User: The target is the nitrite reductase (NADH) small subunit from Actinomycetota.

Target sequence: MTAIADPTWTLVGRVEDVPMLEGRTTAVDGRRIAIFRLPDGLAAIDAHCPHAAGPLADGIVADSCVTCPLHGRRFDLTTGLALNGDEAVAVHEIREEDGALWVRLA

Starting minibinder: SDKEAIEHHHEIMEVNDEFEKVKKTNDKKAKKEIKKKYTKLLEKYKEVIENPKTVLERKIRFFIRMSLREARALQ

Predicted complex (target, then binder):
Amino acid sequence: MTAIADPTWTLVGRVEDVPMLEGRTTAVDGRRIAIFRLPDGLAAIDAHCPHAAGPLADGIVADSCVTCPLHGRRFDLTTGLALNGDEAVAVHEIREEDGALWVRLA
Amino acid sequence: SDKEAIEHHHEIMEVNDEFEKVKKTNDKKAKKEIKKKYTKLLEKYKEVIENPKTVLERKIRFFIRMSLREARALQ
């Protein structure tokens, strides 16, 4: 089943607009989401670090994790769990279809 | 170069993890040691910090500069 045929998916942009190992902030149903392009796929998480509301799309992406630029909380982009704390961010579904990026809130 | 920048990032994160724990204590010796560690990182990675060439390197510069500023503000 494709994202274009399923109204629970929201079009958020194109894959070429997200450089490798970078993030971008978008909105899905009024919720702010950070999307990331990784060597082995795509990731989507809540846009703000729960520690101090740091902008995760601006974070350092390495090892399938993102490091918040404010205080260095690191989140696994698959699980949403912090590696160096007890915080978590919600992980959302993301798909690429014909270059288009689609997000479905978890 | 990106491989090198990621290795720098990992070393900086080890110091940052220690810094975040030390912030929550009254251990003045440990706080002084953290400032020394960040100062040494600045010296070690001076080229990346002064002349970043990539987005990743600019993000690393921002992170270490802000971390040291915060560490210097601790008593």

All structures and binding outcomes here come from computation, not measurement.

How's binding affected by H9F/F63Y/A71I?

Model: Very negatively, the prediction says. In the starting binder, our template, His9 hydrogen-bonds to target Thr67 and rests against it and Ile60, while Phe63 lies on the target's Pro69, His71 and Gly72. Binder Ala71 has no stable contact. The mutant cannot be placed reliably on the target, so no single swap takes the blame.

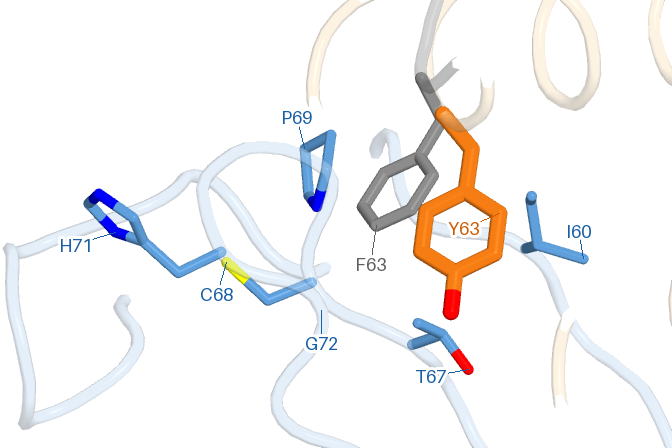
F63Y, with the old side chain gray, the new one orange, and target residues including Pro69, His71 and Gly72 blue. Each close-up shows one of several predicted models, with close polar atoms joined by dashes; the text goes by what most predictions agree on, which may be fewer bonds.

User: Is binding lost with H9L?

Model: Yes, predicted binding declines, and no dependable pose emerges. Leucine has neither histidine's flat ring nor its hydrogen-bonding nitrogens, which suggests that hydrophobicity alone is not enough against target Ile60 and Thr67.

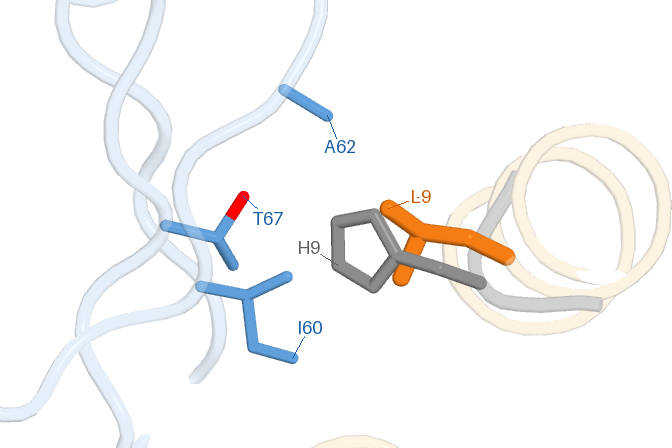
H9L beside target Ile60, Ala62 and Thr67.

User: How would H9F/N16H/E20R/V55P change the interaction with the target?

Model: It would be expected to weaken it greatly. Besides changing His9, this replaces Asn16, which hydrogen-bonds to the backbone of target His71, and Glu20 and Val55, which graze target His71 and Glu22 respectively. The mutant's placement is uncertain, leaving the cause open.

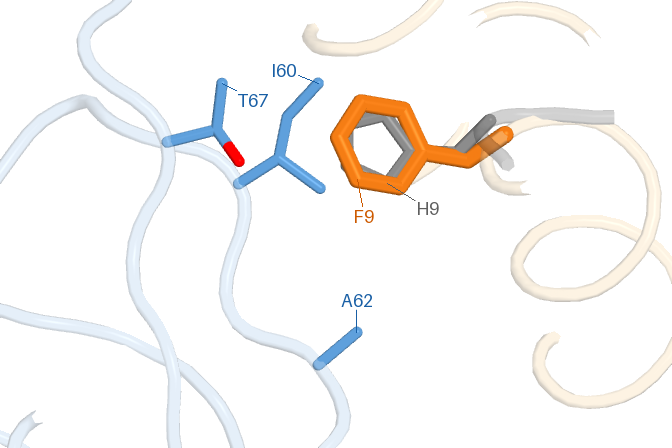
H9F beside target Ile60, Ala62 and Thr67.

User: How's binding affected by K59P/F62V/F63Y?

Model: Predicted binding falls sharply, with no clear docking. In the template's third helix, Lys59 hydrogen-bonds to the backbone of target Gly59, while Phe63 and, faintly, Phe62 touch target Pro69. Proline may distort that helix, though it is not tested alone.

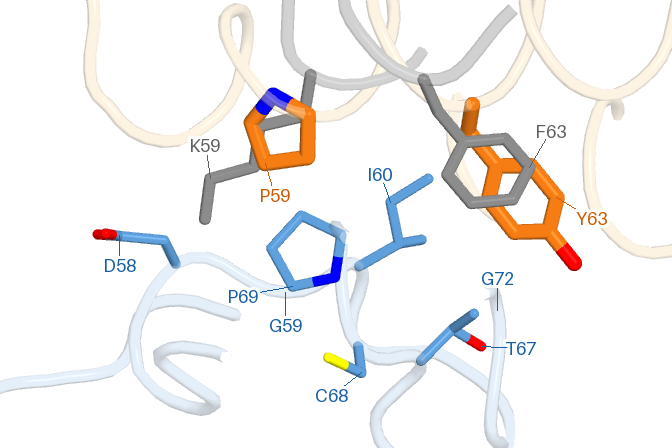
F63Y and K59P near target Gly59, Ile60 and Pro69.

User: Is binding lost with N16H/I49M/F63P/E70A?

Model: Yes, computed binding declines steeply. Binder Asn16, Phe63 and, marginally, Glu70 all meet target His71, whereas Ile49 has no regular partner. No trustworthy pose remains, plausibly in part because proline removes an interface ring and strains the helix.

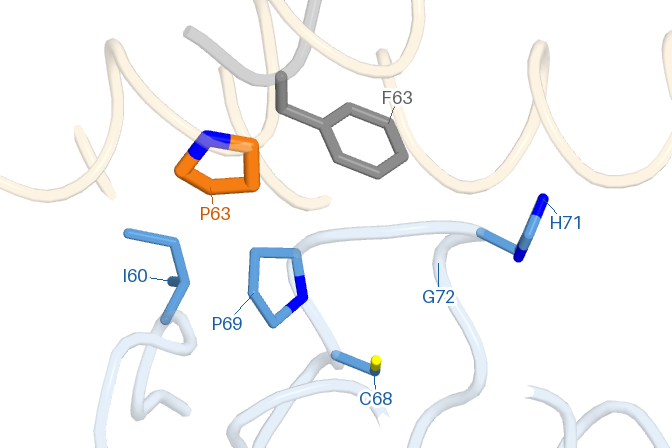
F63P near target Pro69, His71 and Gly72.

User: How would V55P/L56A/S67A change the interaction?

Model: It would weaken it severely, as modelled, leaving the pose unresolved. Binder Val55 only brushes target Glu22, Leu56 only brushes target Ile60, and Ser67 holds no contact. Such light contacts do not explain the loss.

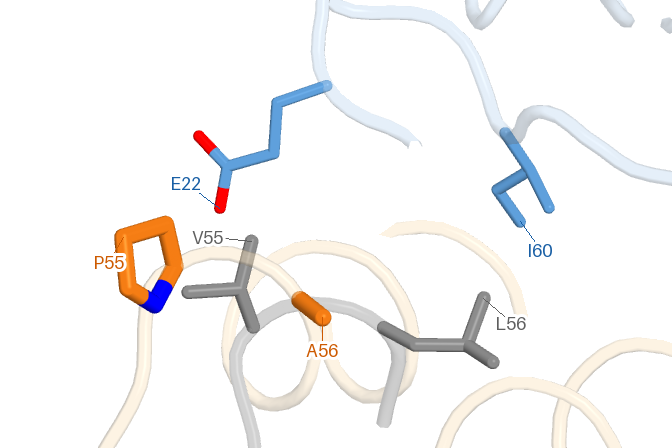
V55P and L56A beside target Glu22 and Ile60.

User: How's binding affected by I6Y?

Model: Negatively, in the prediction. Tyrosine sits against target Ala62 as isoleucine does, but binder His9 and Asn16 lose their hydrogen bonds, and Phe63 leaves target His71. The larger side chain may nudge the first helix out of position.

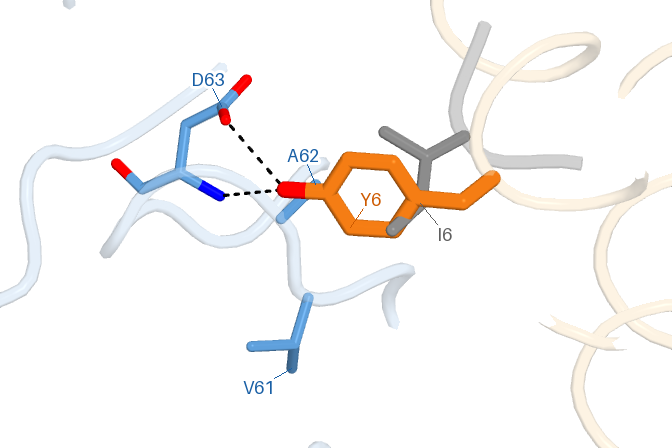
I6Y beside target Val61, Ala62 and Asp63.

User: Is binding lost with V55T?

Model: No, predicted binding improves. At the start of the third helix, valine scarcely reaches target Glu22, whereas threonine nestles against it and forms a hydrogen bond. The two are similar in size, so offering a hydroxyl to the carboxylate probably explains the gain. This mutant becomes the template.

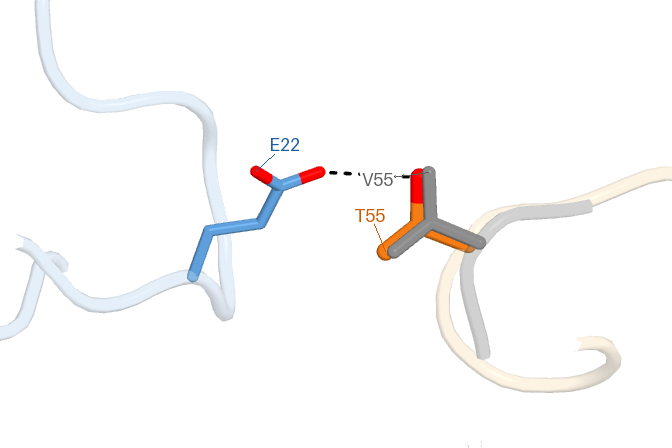
V55T beside target Glu22.

User: How would D17N/E20D/F63W change the interaction?

Model: It would be expected to weaken it drastically. Binder Asp17 forms a salt bridge with target Arg74 and a hydrogen bond with Asn84, while binder Glu20 and Phe63 lean on target His71. Removing the charge, shortening the reach or enlarging the ring could each hurt, and there is no reliable pose to distinguish them.

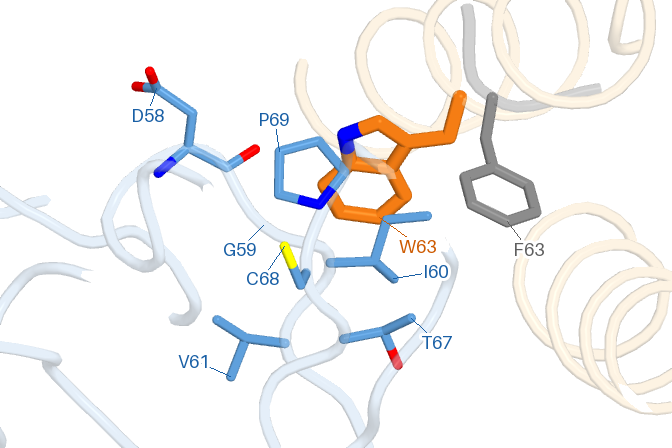
F63W laid onto the template's pose, near target Ile60, Thr67 and Pro69.

User: How's binding affected by H9F/N16H/K46L?

Model: Positively, by prediction, making this the new template. Phe9 still covers target Ile60 and Thr67 without the hydrogen bond, His16 keeps the bond to target His71's backbone, and position 46 has no stable contact either way.

The packing also shifts. The binder's own Ile60 and Phe63 now meet target Ile60, and Phe62 settles on target Pro69. Binder Ile6, Lys59 and Phe63 lose their packing against target Ala62, Ile60 and His71 respectively. No swap earns the credit alone, but the earlier setback containing H9F/N16H probably reflects the accompanying swaps or the older template.

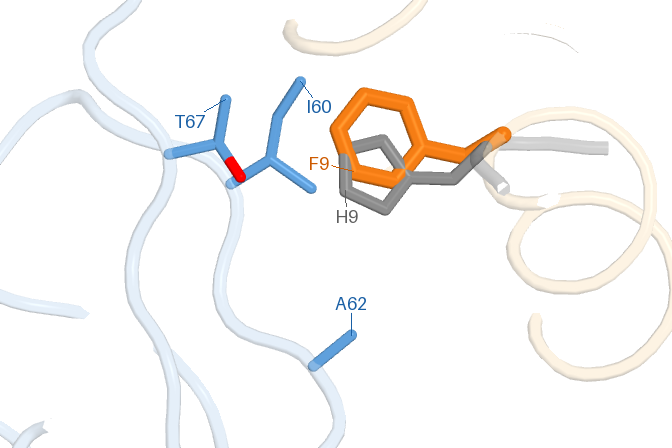
H9F beside target Ile60, Ala62 and Thr67.

User: Is binding lost with H10K/E50K/R61K?

Model: No, a gain is predicted, and all three swaps carry forward. His10's hydrogen bond to target Asp63 becomes a salt bridge from Lys10, although binder Phe63 and Glu70 stop packing against target Pro69 and His71 respectively. Positions 50 and 61 make no lasting contact, so the charge pair is the likeliest cause, though it is not isolated.

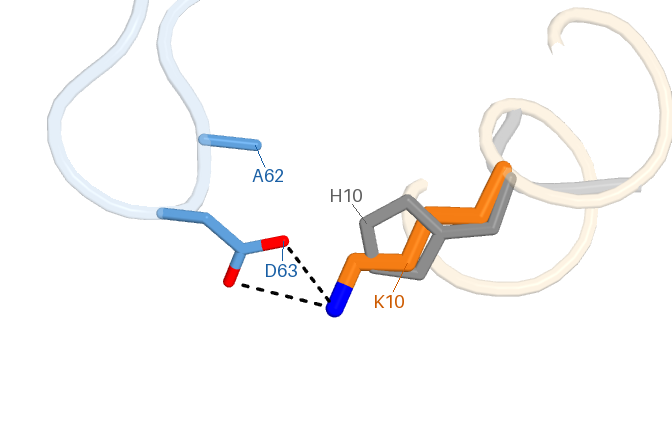
H10K beside target Ala62 and Asp63.

User: How would M13Q/D17K/F63Y change the interaction?

Model: It would weaken it greatly in the model, with no convincing pose. In the template, Met13 rests on target Thr67, Phe63 on target Ile60 and Gly72, and Asp17 pairs with target Arg74. Lysine may repel that arginine, and the other two swaps add polarity at packing sites.

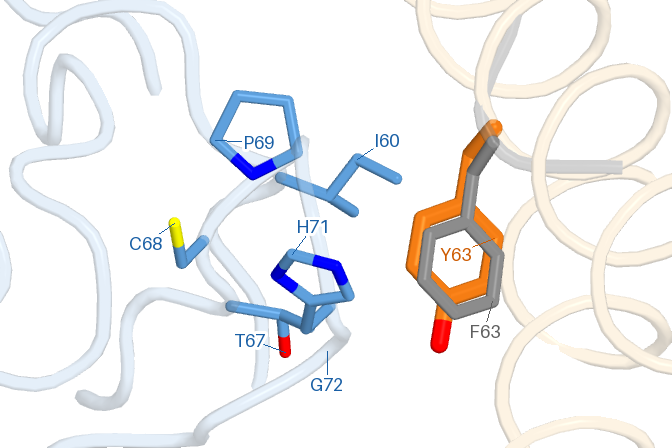
F63Y laid onto the template's pose, near target Ile60, Pro69 and Gly72.

User: How's binding affected by F9D/H16E/K59P/E70Y?

Model: Very negatively, as computed, and the docking becomes uncertain. Binder His16 and Glu70 hydrogen-bond to target His71 in the template, and Lys59 to target Gly59. The mutant replaces all three and puts a charge where Phe9 covers target Ile60, so several causes are plausible.

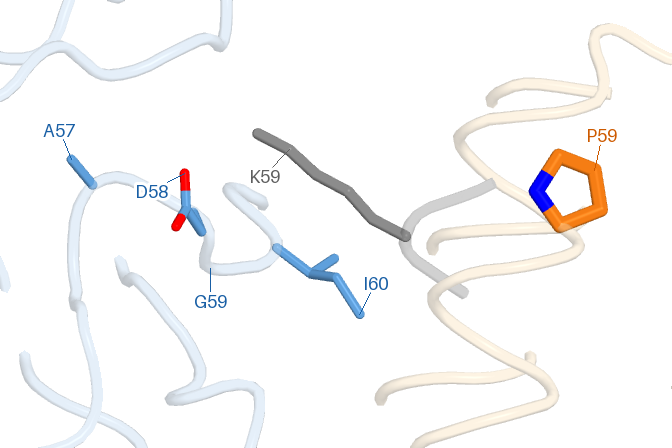
K59P laid onto the template's pose, near target Asp58, Gly59 and Ile60.

User: Is binding lost with A5G/P52E/E57Y/A73G?

Model: No, modelled binding strengthens, and this becomes the template. These positions, in the first helix, a loop and the third helix, have no consistent target contact before or after. Binder Ile60 even loses its packing with target Ile60. The contacts do not explain this gain.

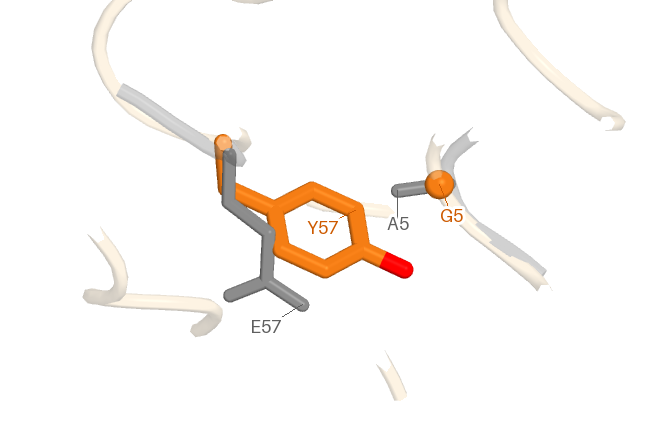
A5G and E57Y, with no target residue near enough to draw.

User: How would L56F change the interaction?

Model: It would weaken it sharply, according to the prediction. Leu56 just skims target Ile60, whereas phenylalanine presses against it, and binder Ile60 regains contact there too. The ring may fit awkwardly, but the contacts show no clear cause. More packing need not mean a better design.

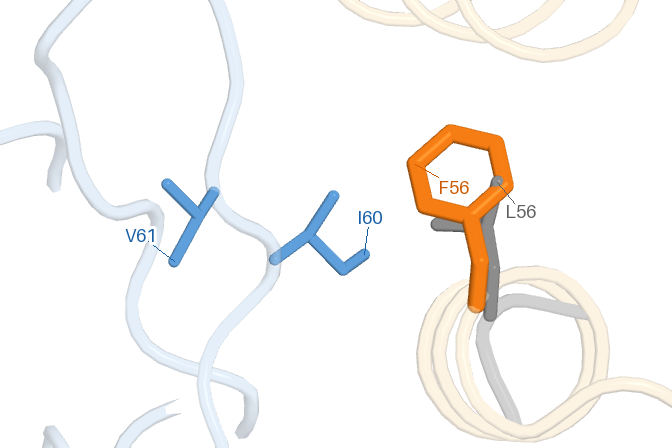
L56F beside target Ile60 and Val61.

User: How's binding affected by K10H/T55P/E70D?

Model: Negatively, as modelled. Position 10's salt bridge to target Asp63 reverts to a hydrogen bond, and Pro55 hardly reaches target Glu22, where Thr55 packs. Binder Lys59 also loses its bond to target Gly59, while position 70 still grazes target His71. This fits the earlier gains involving Lys10 and Thr55.

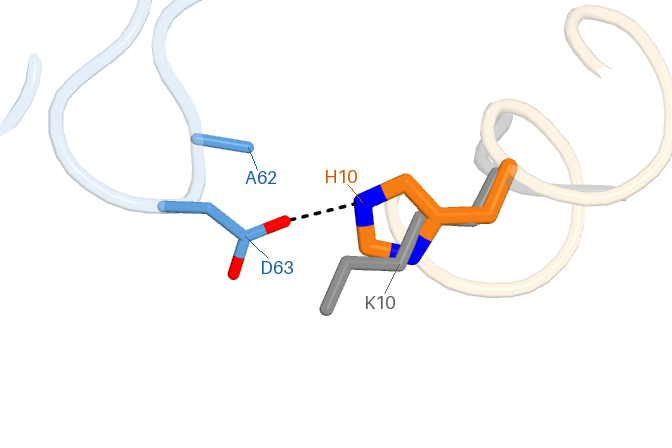
K10H beside target Ala62 and Asp63.

User: Is binding lost with F9V/E20T/M66A?

Model: Yes, predicted binding declines heavily, with no settled pose. Valine may be too small to replace Phe9 across target Ile60 and Thr67. The other swaps also shorten side chains, though Glu20 only lightly touches target His71, and Met66 target Pro69 and Leu70.

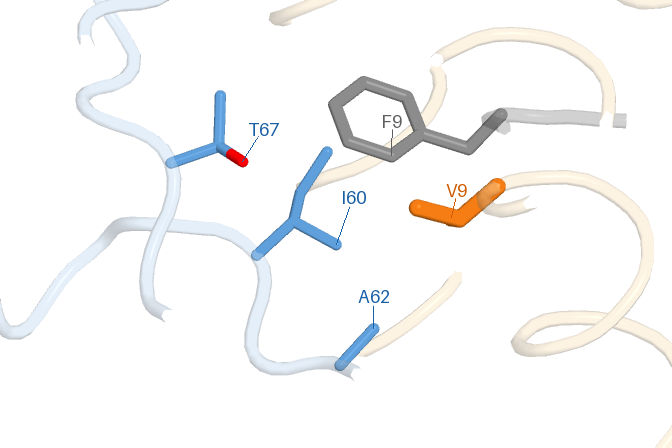
F9V beside target Ile60, Ala62 and Thr67.

User: How would F9Y/K59A/E70D change the interaction?

Model: It would be expected to weaken it greatly. Tyr9 keeps Phe9's contacts, reaches target Ala62 and hydrogen-bonds to target Thr67, while Asp70 stays peripheral. Ala59 still touches target Ile60 but gives up lysine's contacts with target Asp58 and Gly59, and binder Asp17 loses its bond to target Asn84. These losses may outweigh the gains, which include a bond from Thr55 to target Glu22.

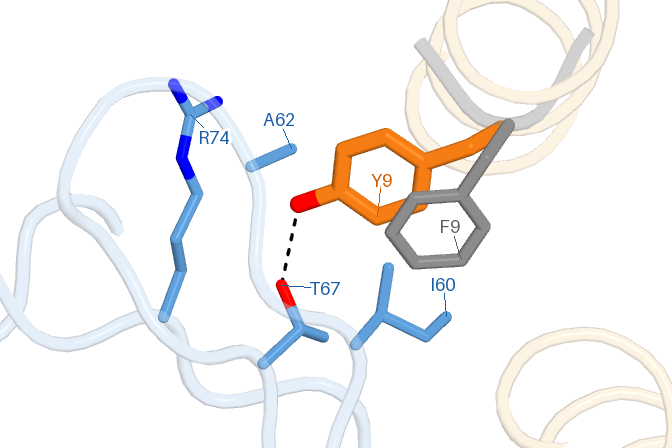
F9Y near target Ile60, Ala62, Thr67 and Arg74.

User: How's binding affected by K10S/F63Y/M66I?

Model: Very negatively, by prediction. Ser10 loses the salt bridge to target Asp63. Yet Tyr63 adds target Pro69 to its Gly72 contact, Ile66 sits more firmly on target Leu70, Met13 reaches target Arg74, and Lys24 no longer lies near the like-charged target Arg73. The lost bridge may dominate, though the new hydroxyl at 63 could also cost something.

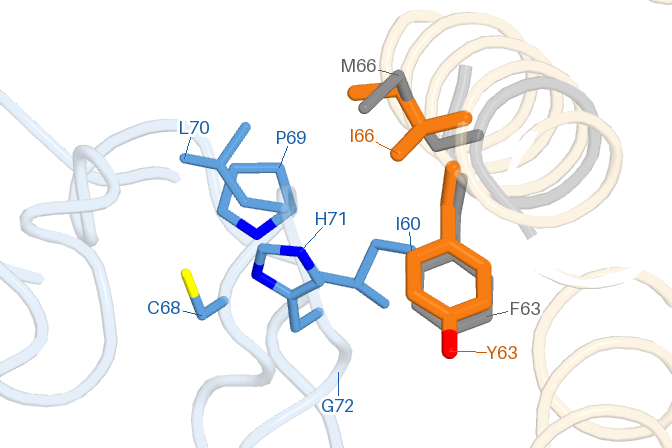
F63Y and M66I near target Pro69, Leu70 and Gly72.

User: Which design is best overall?

Model: It combines V55T, H9F/N16H/K46L, H10K/E50K/R61K and A5G/P52E/E57Y/A73G. It has a confidently modelled interface and is predicted to bind far better than the start.

Final sequence: SDKEGIEHFKEIMEVHDEFEKVKKTNDKKAKKEIKKKYTKLLEKYLEVIKNEKTTLYRKIKFFIRMSLREARGLQ

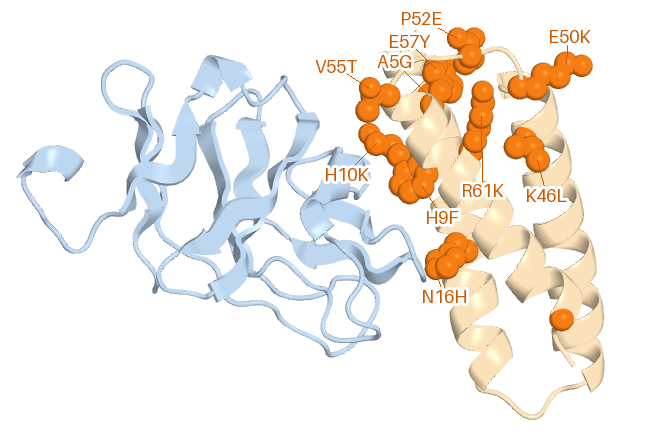
The final complex, with the target pale blue, the binder pale orange and side chains that differ from the start as orange spheres.

User: What does this target want from a binder?

Model: On the first helix, the predictions favor nonpolar packing flanked by complementary charges. Phe9 covers target Ile60 and Thr67, with Ile6 on target Ala62 and Met13 on target Thr67. Positive Lys10 pairs with target Asp63, negative Asp17 meets target Arg74 and Asn84, and His16 hydrogen-bonds to target His71's backbone.

On the third helix, they favor a small, hydroxyl-bearing Thr55 beside target Glu22, a long Lys59 reaching target Asp58, Gly59 and Ile60, and phenylalanines at 62 and 63 against target Pro69 and Gly72.

Single swaps argue against tyrosine at 6, leucine at 9 and phenylalanine at 56. With less certainty, since the swaps come in groups, the predictions also favor keeping proline out of the third helix and leaving Lys10, Asp17, Lys59 and Phe63 in place.